User: The target is a bacterial transcription antiterminator.

Target sequence: MNISLFCNSGMSTSIMAQKLQAAYDAAGIEHLVEAYDYSSLPDVAEDTQIIILGPQIAWAQEDVERDYPDKIVLTLGIQEFGNMNGENLKSRIDELMAN

Starting binder: SQEGEERFVIGIMLQELIAGVEQALKGPLDAEDIQLLKEVEELIEELKAGIKNGAPVDDLFDITDKSYDKLHAVVKKQEAIKKANQ

Modelled complex:
């Protein structure tokens, strides 16, 4: 399953993607976790099931939910993002997928 | 260390806030937005000082969160204006 993280730019989103990828790898779950600039969302959305918005672009949540009503959309809080806890983010995603 | 990673990421978010203000200054701004950006710049200075002085990580997150709240109010309006002009 493809999980895509978005921000305006910056290396912090790539770090979170690596942490989340490591959490799925440790669980033995084949997911592809990648980070992108927000401008790439229209192209990436075709192939992604889960859209994760970094706190830098939290303003976009309502627009993204409206534009992609069939996708799962998560927005990270500042503390959540700053903690860089891939396992906690994985748990949050898995909970949404189970419902 | 967990705290070390958090402080590193806060430093990155500080740089992203600075760049976000610079980008917002290039777009349409009303008087309310100009005041909000001024407040974000003041919070950025507070964040810089807190980082330099080793303030508690939770305090640094609080300053960062307030900064993004104000910046996002400006950016959200700018994005709505951009969409209306499409």
């Amino acid at each position: 399953m493809n999980i895509s993280l978005f921000c305006n730019s910056g290396m912090s989103t790539s770090i979170m993607a690596q942490k989340l990828q490591a959490a799925y790898d440790a669980a033995g779950i084949e997911h592809l976790v990648e980070a992108y600039d927000y401008s790439s969302l229209p192209d990436v959305a075709e192939d992604t099931q889960i859209i994760i918005l970094g706190p830098q672009i939290a303003w976009a949540q309502e627009d993204v939910e409206r534009d992609y009503p069939d996708k799962i959309v998560l927005t990270l809080g500042i503390q959540e993002f700053g903690n860089m806890n891939g396992e906690n983010l994985k748990s949050r995603i898995d909970e949404l997928m189970a419902n | 260390s967990q705290e070390g990673e958090e402080r590193f990421v806060i430093g990155i978010m500080l740089q992203e806030l600075i760049a976000g203000v610079e980008q917002a200054l290039k777009g349409p701004l009303d008087a309310e937005d100009i005041q909000l950006l001024k407040e974000v710049e003041e919070l950025i200075e507070e964040l810089k000082a807190g980082i330099k002085n080793g303030a508690p990580v939770d305090d640094l997150f609080d300053i960062t969160d307030k900064s993004y709240d104000k910046l996002h109010a400006v950016v959200k309006k700018q994005e709505a204006i951009k969409k209306a002009n499409q």

Expert: All structures here are computer models, and every effect on binding is predicted from them rather than measured.

User: What does the binder swap K76R, in helix 3, do in the first round?

Expert: It leaves predicted binding about the same. Arginine keeps the lysine's salt bridge to target E62 and also leans against target W59, but the added contact brings no clear benefit. The starting design remains the baseline.

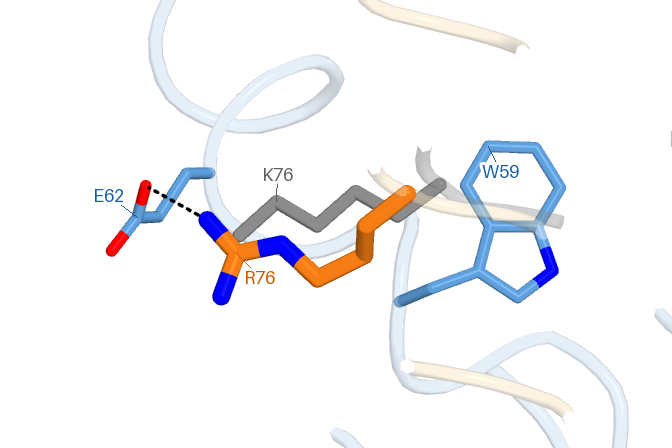
K76R beside target W59 and E62, with the old side chain in gray, the new one in orange and target residues in blue. Dashes in these pictures mark polar contacts in a single prediction; the discussion ignores those that don't recur across predictions.

User: What about E16D, in helix 1?

Expert: Predicted binding hardly moves, so the baseline keeps E16. The shorter aspartate still touches target Q56 but gives up the hydrogen bonds to target S12 and Q56, and a few contacts elsewhere go too. Those bonds seem to contribute little here.

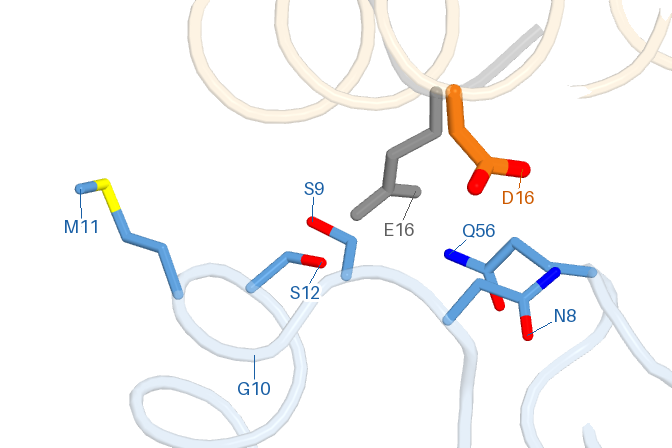
E16D with target N8 through S12 and Q56.

User: And H72F, in helix 3?

Expert: This variant is a poorer predicted binder and is dropped. Phenylalanine lies against target A58 and W59 as histidine does, but its ring cannot form histidine's hydrogen bonds to the backbone of target P55 and Q56. Leaving that backbone without a polar partner is the likely cost.

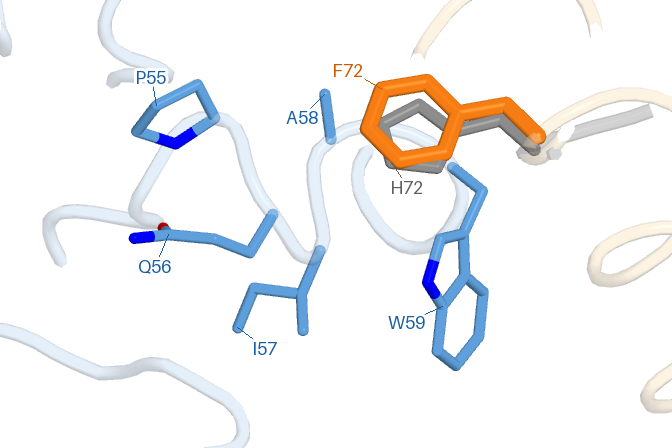
H72F along the target stretch from P55 to W59.

User: How does V9A, in helix 1, fare?

Expert: It is predicted to bind about as well as the baseline, which keeps V9. Alanine still reaches target F81, G82 and M84, so a small side chain appears sufficient there. Binder E6 loses its contact with target N83, and binder E16 its hydrogen bond to target Q56, at no evident cost.

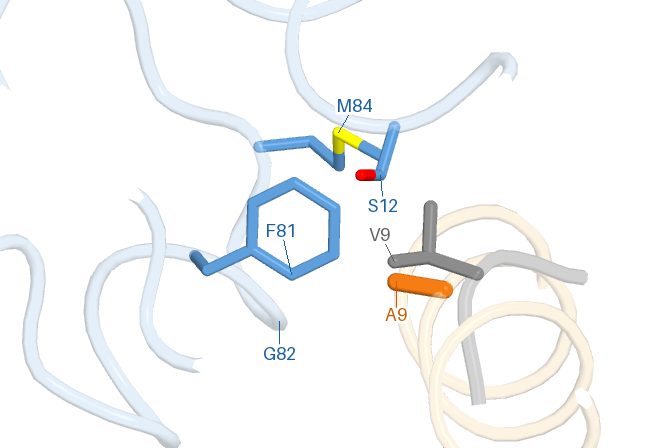
V9A among target S12, F81, G82 and M84.

User: What happens with I12T, a turn along the same helix?

Expert: There is no real change in predicted binding, and the swap is not kept. Isoleucine rests against target S12, whereas threonine only grazes it and forms no hydrogen bond to the target. Binder F8 picks up target M11, while binder E16 and H72 each lose a hydrogen bond.

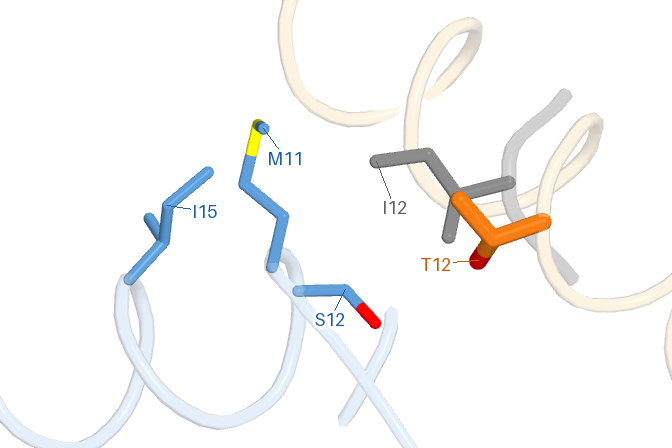
I12T near target M11, S12 and I15.

User: And I12E at that position?

Expert: It is predicted to strengthen binding and becomes the baseline. Where isoleucine meets only target S12, glutamate fits against target G10, M11 and S12, hydrogen bonding to the backbone of M11 and S12 and to the S12 side chain. These residues begin a target helix, where exposed backbone NH groups typically welcome a negative charge. That probably explains the gain, which comes despite binder Q2, E16 and H72 each losing a hydrogen bond.

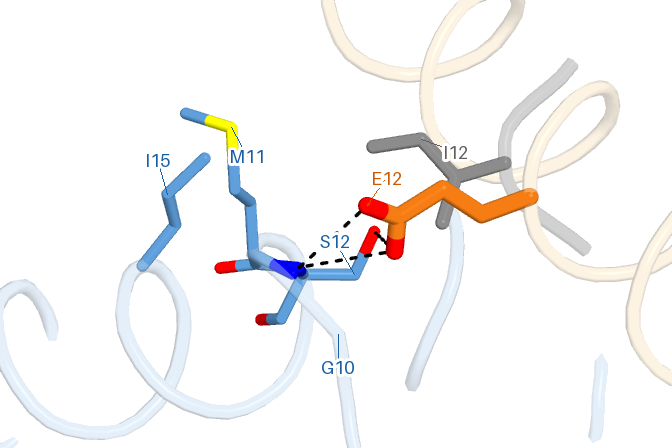
I12E with target G10, M11, S12 and I15.

User: What does E6H, also in helix 1, do to this baseline?

Expert: The design is predicted to bind more weakly, so E6 stays. In this baseline the glutamate both touches target N83 and hydrogen bonds to it. Histidine keeps the touch without the bond, which suggests that the bond is useful.

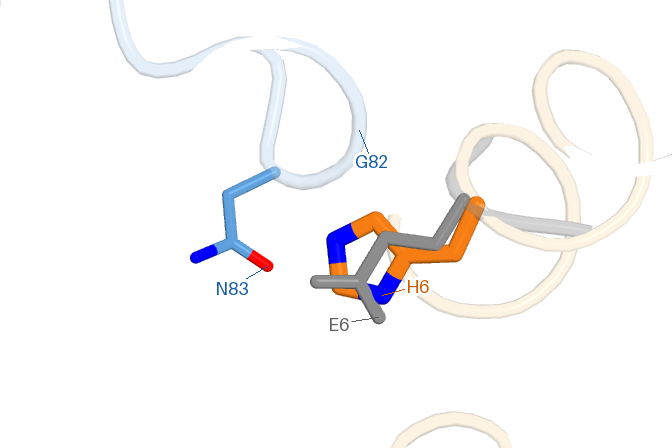
E6H next to target G82 and N83.

User: How about K83G, near the end of the binder's helix 3?

Expert: It is predicted to weaken binding and is set aside. Lysine forms a salt bridge with target D63, although it also sits near the positive target R66. Glycine makes no lasting contact with the target. The lost bridge is a plausible cause, and glycine's tendency to loosen helices may add to it.

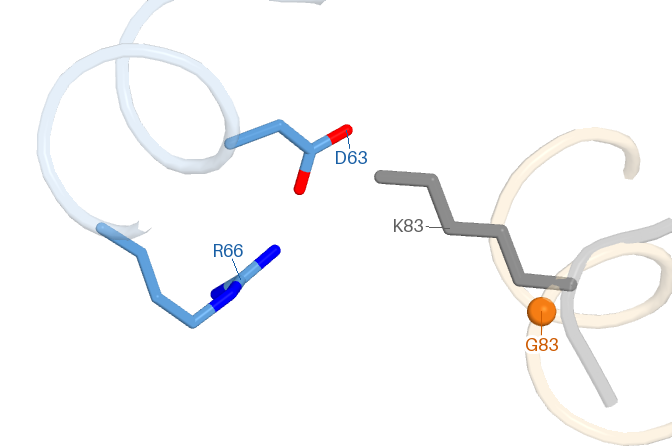
K83G with target D63 and R66.

User: And K83R?

Expert: This one is a better predicted binder, and R83 joins E12 in the baseline. Arginine lies along target D63, the lysine's former partner, and forms a salt bridge with target D67. Target R66 is still close, but the longer side chain and its broader charged tip seem better suited to this pair of acidic residues.

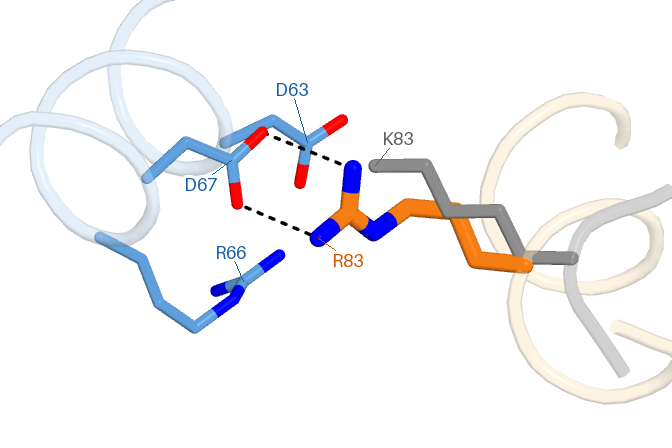
K83R with target D63, R66 and D67.

User: What comes of T64V, earlier in helix 3?

Expert: Predicted binding stays level, and T64 is retained. Threonine and valine have nearly the same shape, and both sit against target I78. The threonine hydroxyl apparently matters little to that contact.

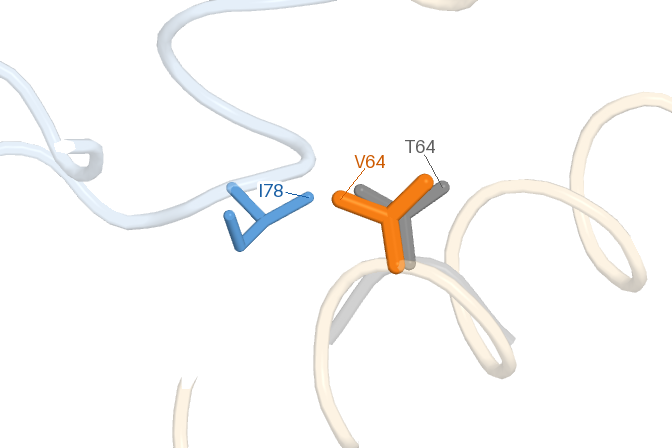
T64V beside target I78.

User: This round pairs two swaps in helix 1, E5D/F8I. What is the result?

Expert: Together they make a poorer predicted binder, so neither is kept. The glutamate's salt bridge with target K19 fades to a faint contact with aspartate. Binder F8 only skims target S12 and I15, and isoleucine finds no consistent partner. Binder E12 also loses its contact with target G10 and its bond to the backbone of target M11. Any of these could contribute, and the cost cannot be assigned to either swap alone.

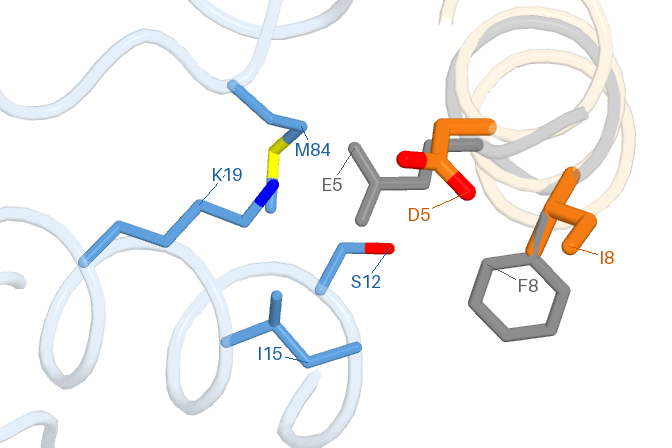
E5D/F8I with target S12, I15, K19 and M84.

User: Back in helix 3, what does H72N do?

Expert: The prediction is essentially unchanged, and the baseline keeps H72. Here histidine bonds to the backbone of target Q56 and touches target Q56, A58 and W59. Asparagine keeps the W59 contact and bonds to the backbone of target P55 instead. Taken with H72F, this suggests that a hydrogen bond to this loop matters more than a ring.

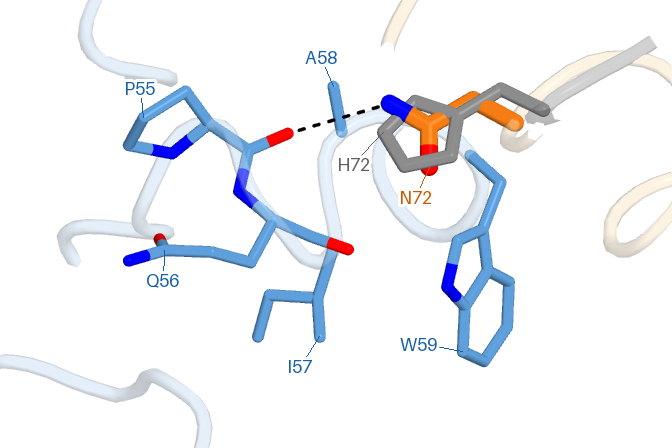
H72N along target P55 through W59.

User: What about E5L/K76R, with a swap in each of helices 1 and 3?

Expert: That design is predicted to bind more tightly, and both swaps enter the baseline. Leucine trades the salt bridge with target K19 for hydrophobic contact with target I15 and M84. Arginine lacks the lysine's bridge to target E62 and only brushes target W59. Elsewhere, binder E16 moves its hydrogen bond from target Q56 to S9, and binder M13 loses touch with target F81.

K76R alone makes little difference on the starting design, so leucine's covering of a nonpolar patch is the likelier source of the gain, although E5L is not tested alone.

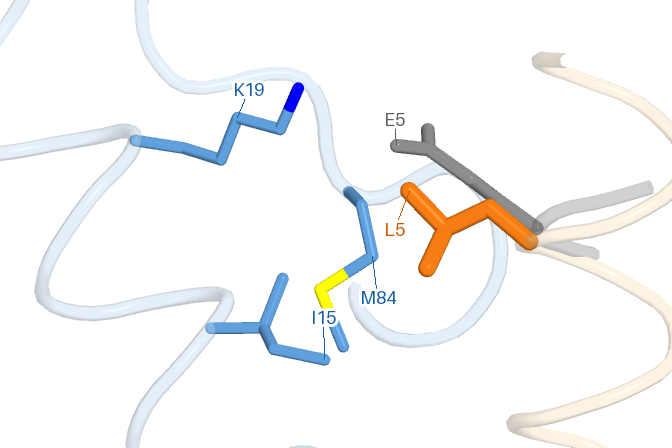
E5L with target I15, K19 and M84.

User: How does E12D compare?

Expert: It is a comparable predicted binder, so E12 stays. Aspartate loses the contact with target G10 and the bond to the backbone of target M11, but still bonds to both the backbone and side chain of target S12. Binder F8 and M13 gain contacts with target I15 and F81, respectively. Either acidic side chain seems able to serve the start of this target helix.

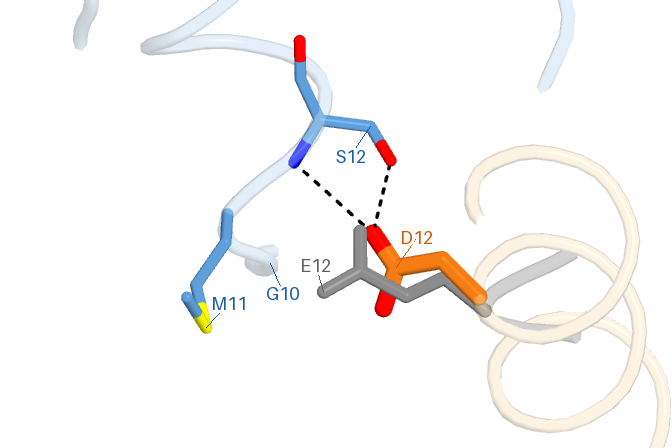
E12D at target G10, M11 and S12.

User: And M13L, next door in helix 1?

Expert: The swap is predicted to strengthen binding and is carried forward. Methionine touches only target I78 in this baseline, while leucine reaches target Q56, I78 and F81. Its branched, less flexible side chain probably fills that space more snugly. Binder E16 now rests against target S9 without hydrogen bonding to it.

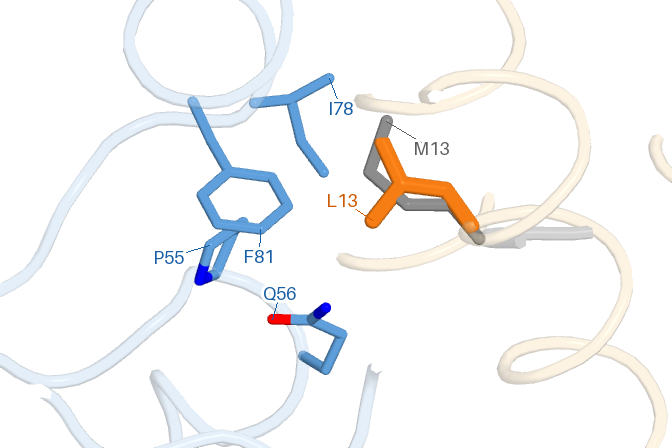
M13L among target P55, Q56, I78 and F81.

User: What does L13I do from there?

Expert: It gives a far poorer predicted binder, and L13 stays. Isoleucine retains target I78 but loses Q56 and F81. Binder T64 also loses target I78, and a hydrogen bond gained between binder D58 and target Q79 does not compensate. Leucine and isoleucine are the same size, so shape is the likely issue: isoleucine branches closer to the backbone and puts less bulk at its tip.

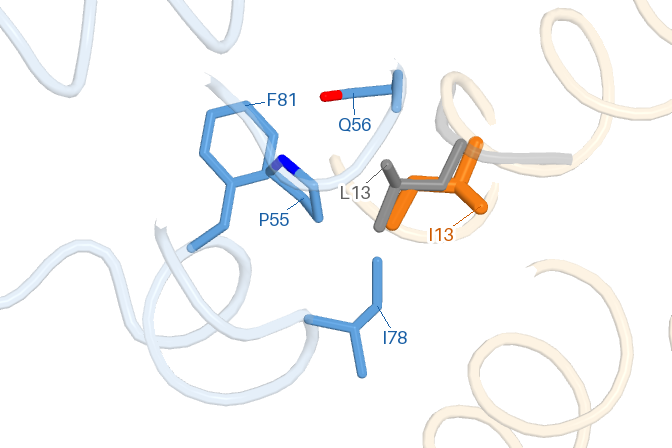
L13I among target P55, Q56, I78 and F81.

User: How does L5F turn out?

Expert: Weaker binding is predicted, so the baseline keeps L5. Both side chains touch target I15 and M84, so the direct contacts do not explain the difference. The larger ring may shift its neighbours: binder E6 loses its hydrogen bond to target N83, and binder E16 exchanges contact with target S9 for a bond to target Q56.

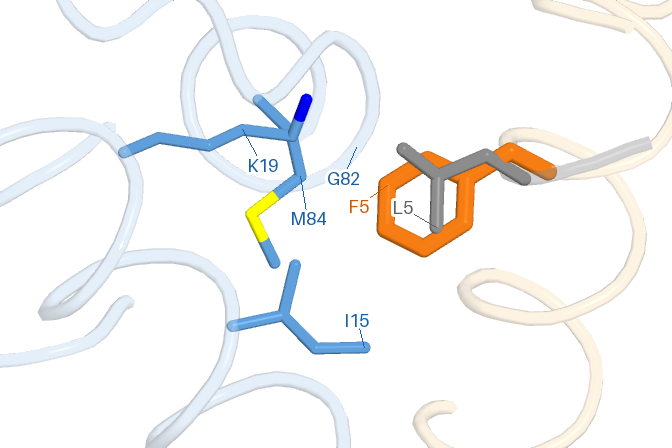
L5F with target I15, K19, G82 and M84.

User: What about E79M, in helix 3?

Expert: Predicted binding is much the same, and the swap is not adopted. Methionine lies against target W59 just as glutamate does. Binder E16 gains hydrogen bonds to target N8 and Q56, and binder R76 settles against W59, but binder R83 loses contacts with target D63 and D67. These shifts may cancel out.

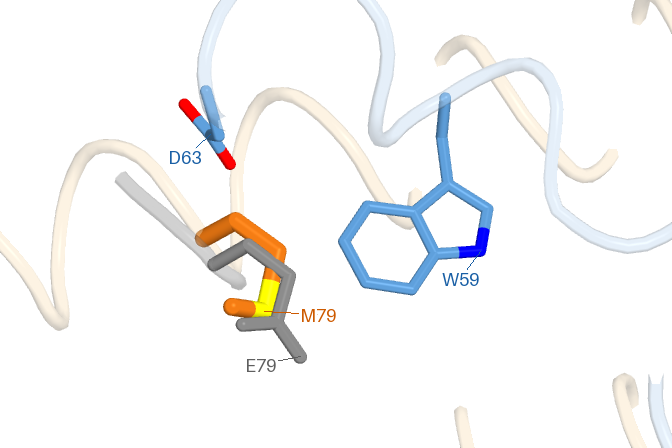
E79M beside target W59 and D63.

User: And E16A/T64L, in helices 1 and 3?

Expert: The pair has no clear effect on predicted binding, so the baseline stands. Alanine keeps the contact with target Q56 but no longer reaches target N8 or S9, and leucine takes threonine's place against target I78. Binder F8, D58 and F61 gain contacts with target I15, Q79 and I78, respectively. The swaps could offset each other, but E16D and T64V also point to tolerant positions.

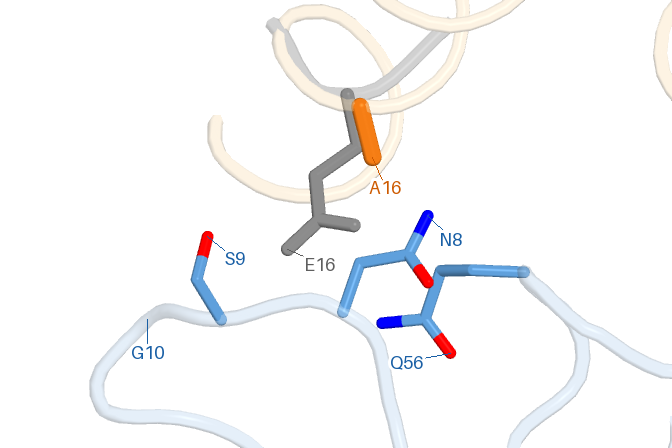
E16A with target N8, S9, G10 and Q56.

User: Which design is best overall?

Expert: The one carrying E5L/I12E/M13L/K76R/K83R, which is predicted to bind far more tightly than the start and has a confidently modelled interface.

Its sequence: SQEGLERFVIGELLQELIAGVEQALKGPLDAEDIQLLKEVEELIEELKAGIKNGAPVDDLFDITDKSYDKLHAVVRKQEAIKRANQ

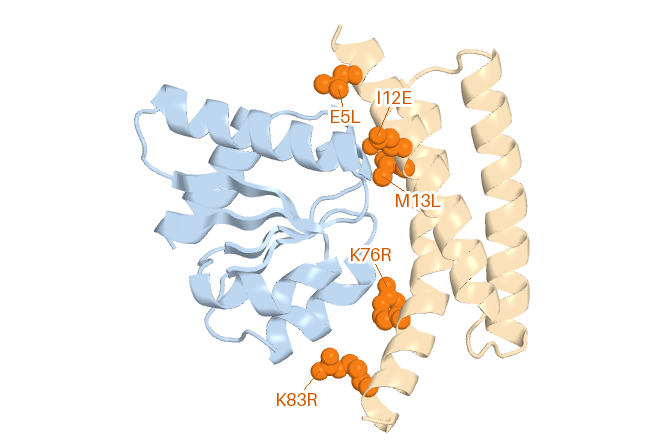
The whole final complex, with the target in pale blue, the binder in pale orange and the side chains that differ from the start as orange spheres.

User: What does this target want from a binder?

Expert: Along binder helix 1, the predictions favor an acidic residue at position 12, glutamate or aspartate, to hydrogen bond with the start of the target helix around S12. They favor leucine at position 13, against target Q56, I78 and F81, and probably leucine at position 5, over target I15 and M84. Binder E6 appears worth keeping for its hydrogen bond to target N83.

Along binder helix 3, they favor histidine or asparagine at position 72, to bond with the backbone of target P55 or Q56, and arginine at position 83, which in the final model forms salt bridges with both target D63 and D67. Binder F61, D65, Y68 and V75 add contacts around target W59, I78 and Q79, but their preferences are untested. Binder positions 9, 16, 64, 76 and 79 tolerate the swaps tried.

The predictions argue most strongly against isoleucine at binder position 13. They also disfavor phenylalanine at 5 or 72, histidine at 6, glycine at 83 and the E5D/F8I pair. Overall, they favor hydrophobic side chains matched in shape to the target's nonpolar patches, with polar partners for its exposed backbone and acidic residues.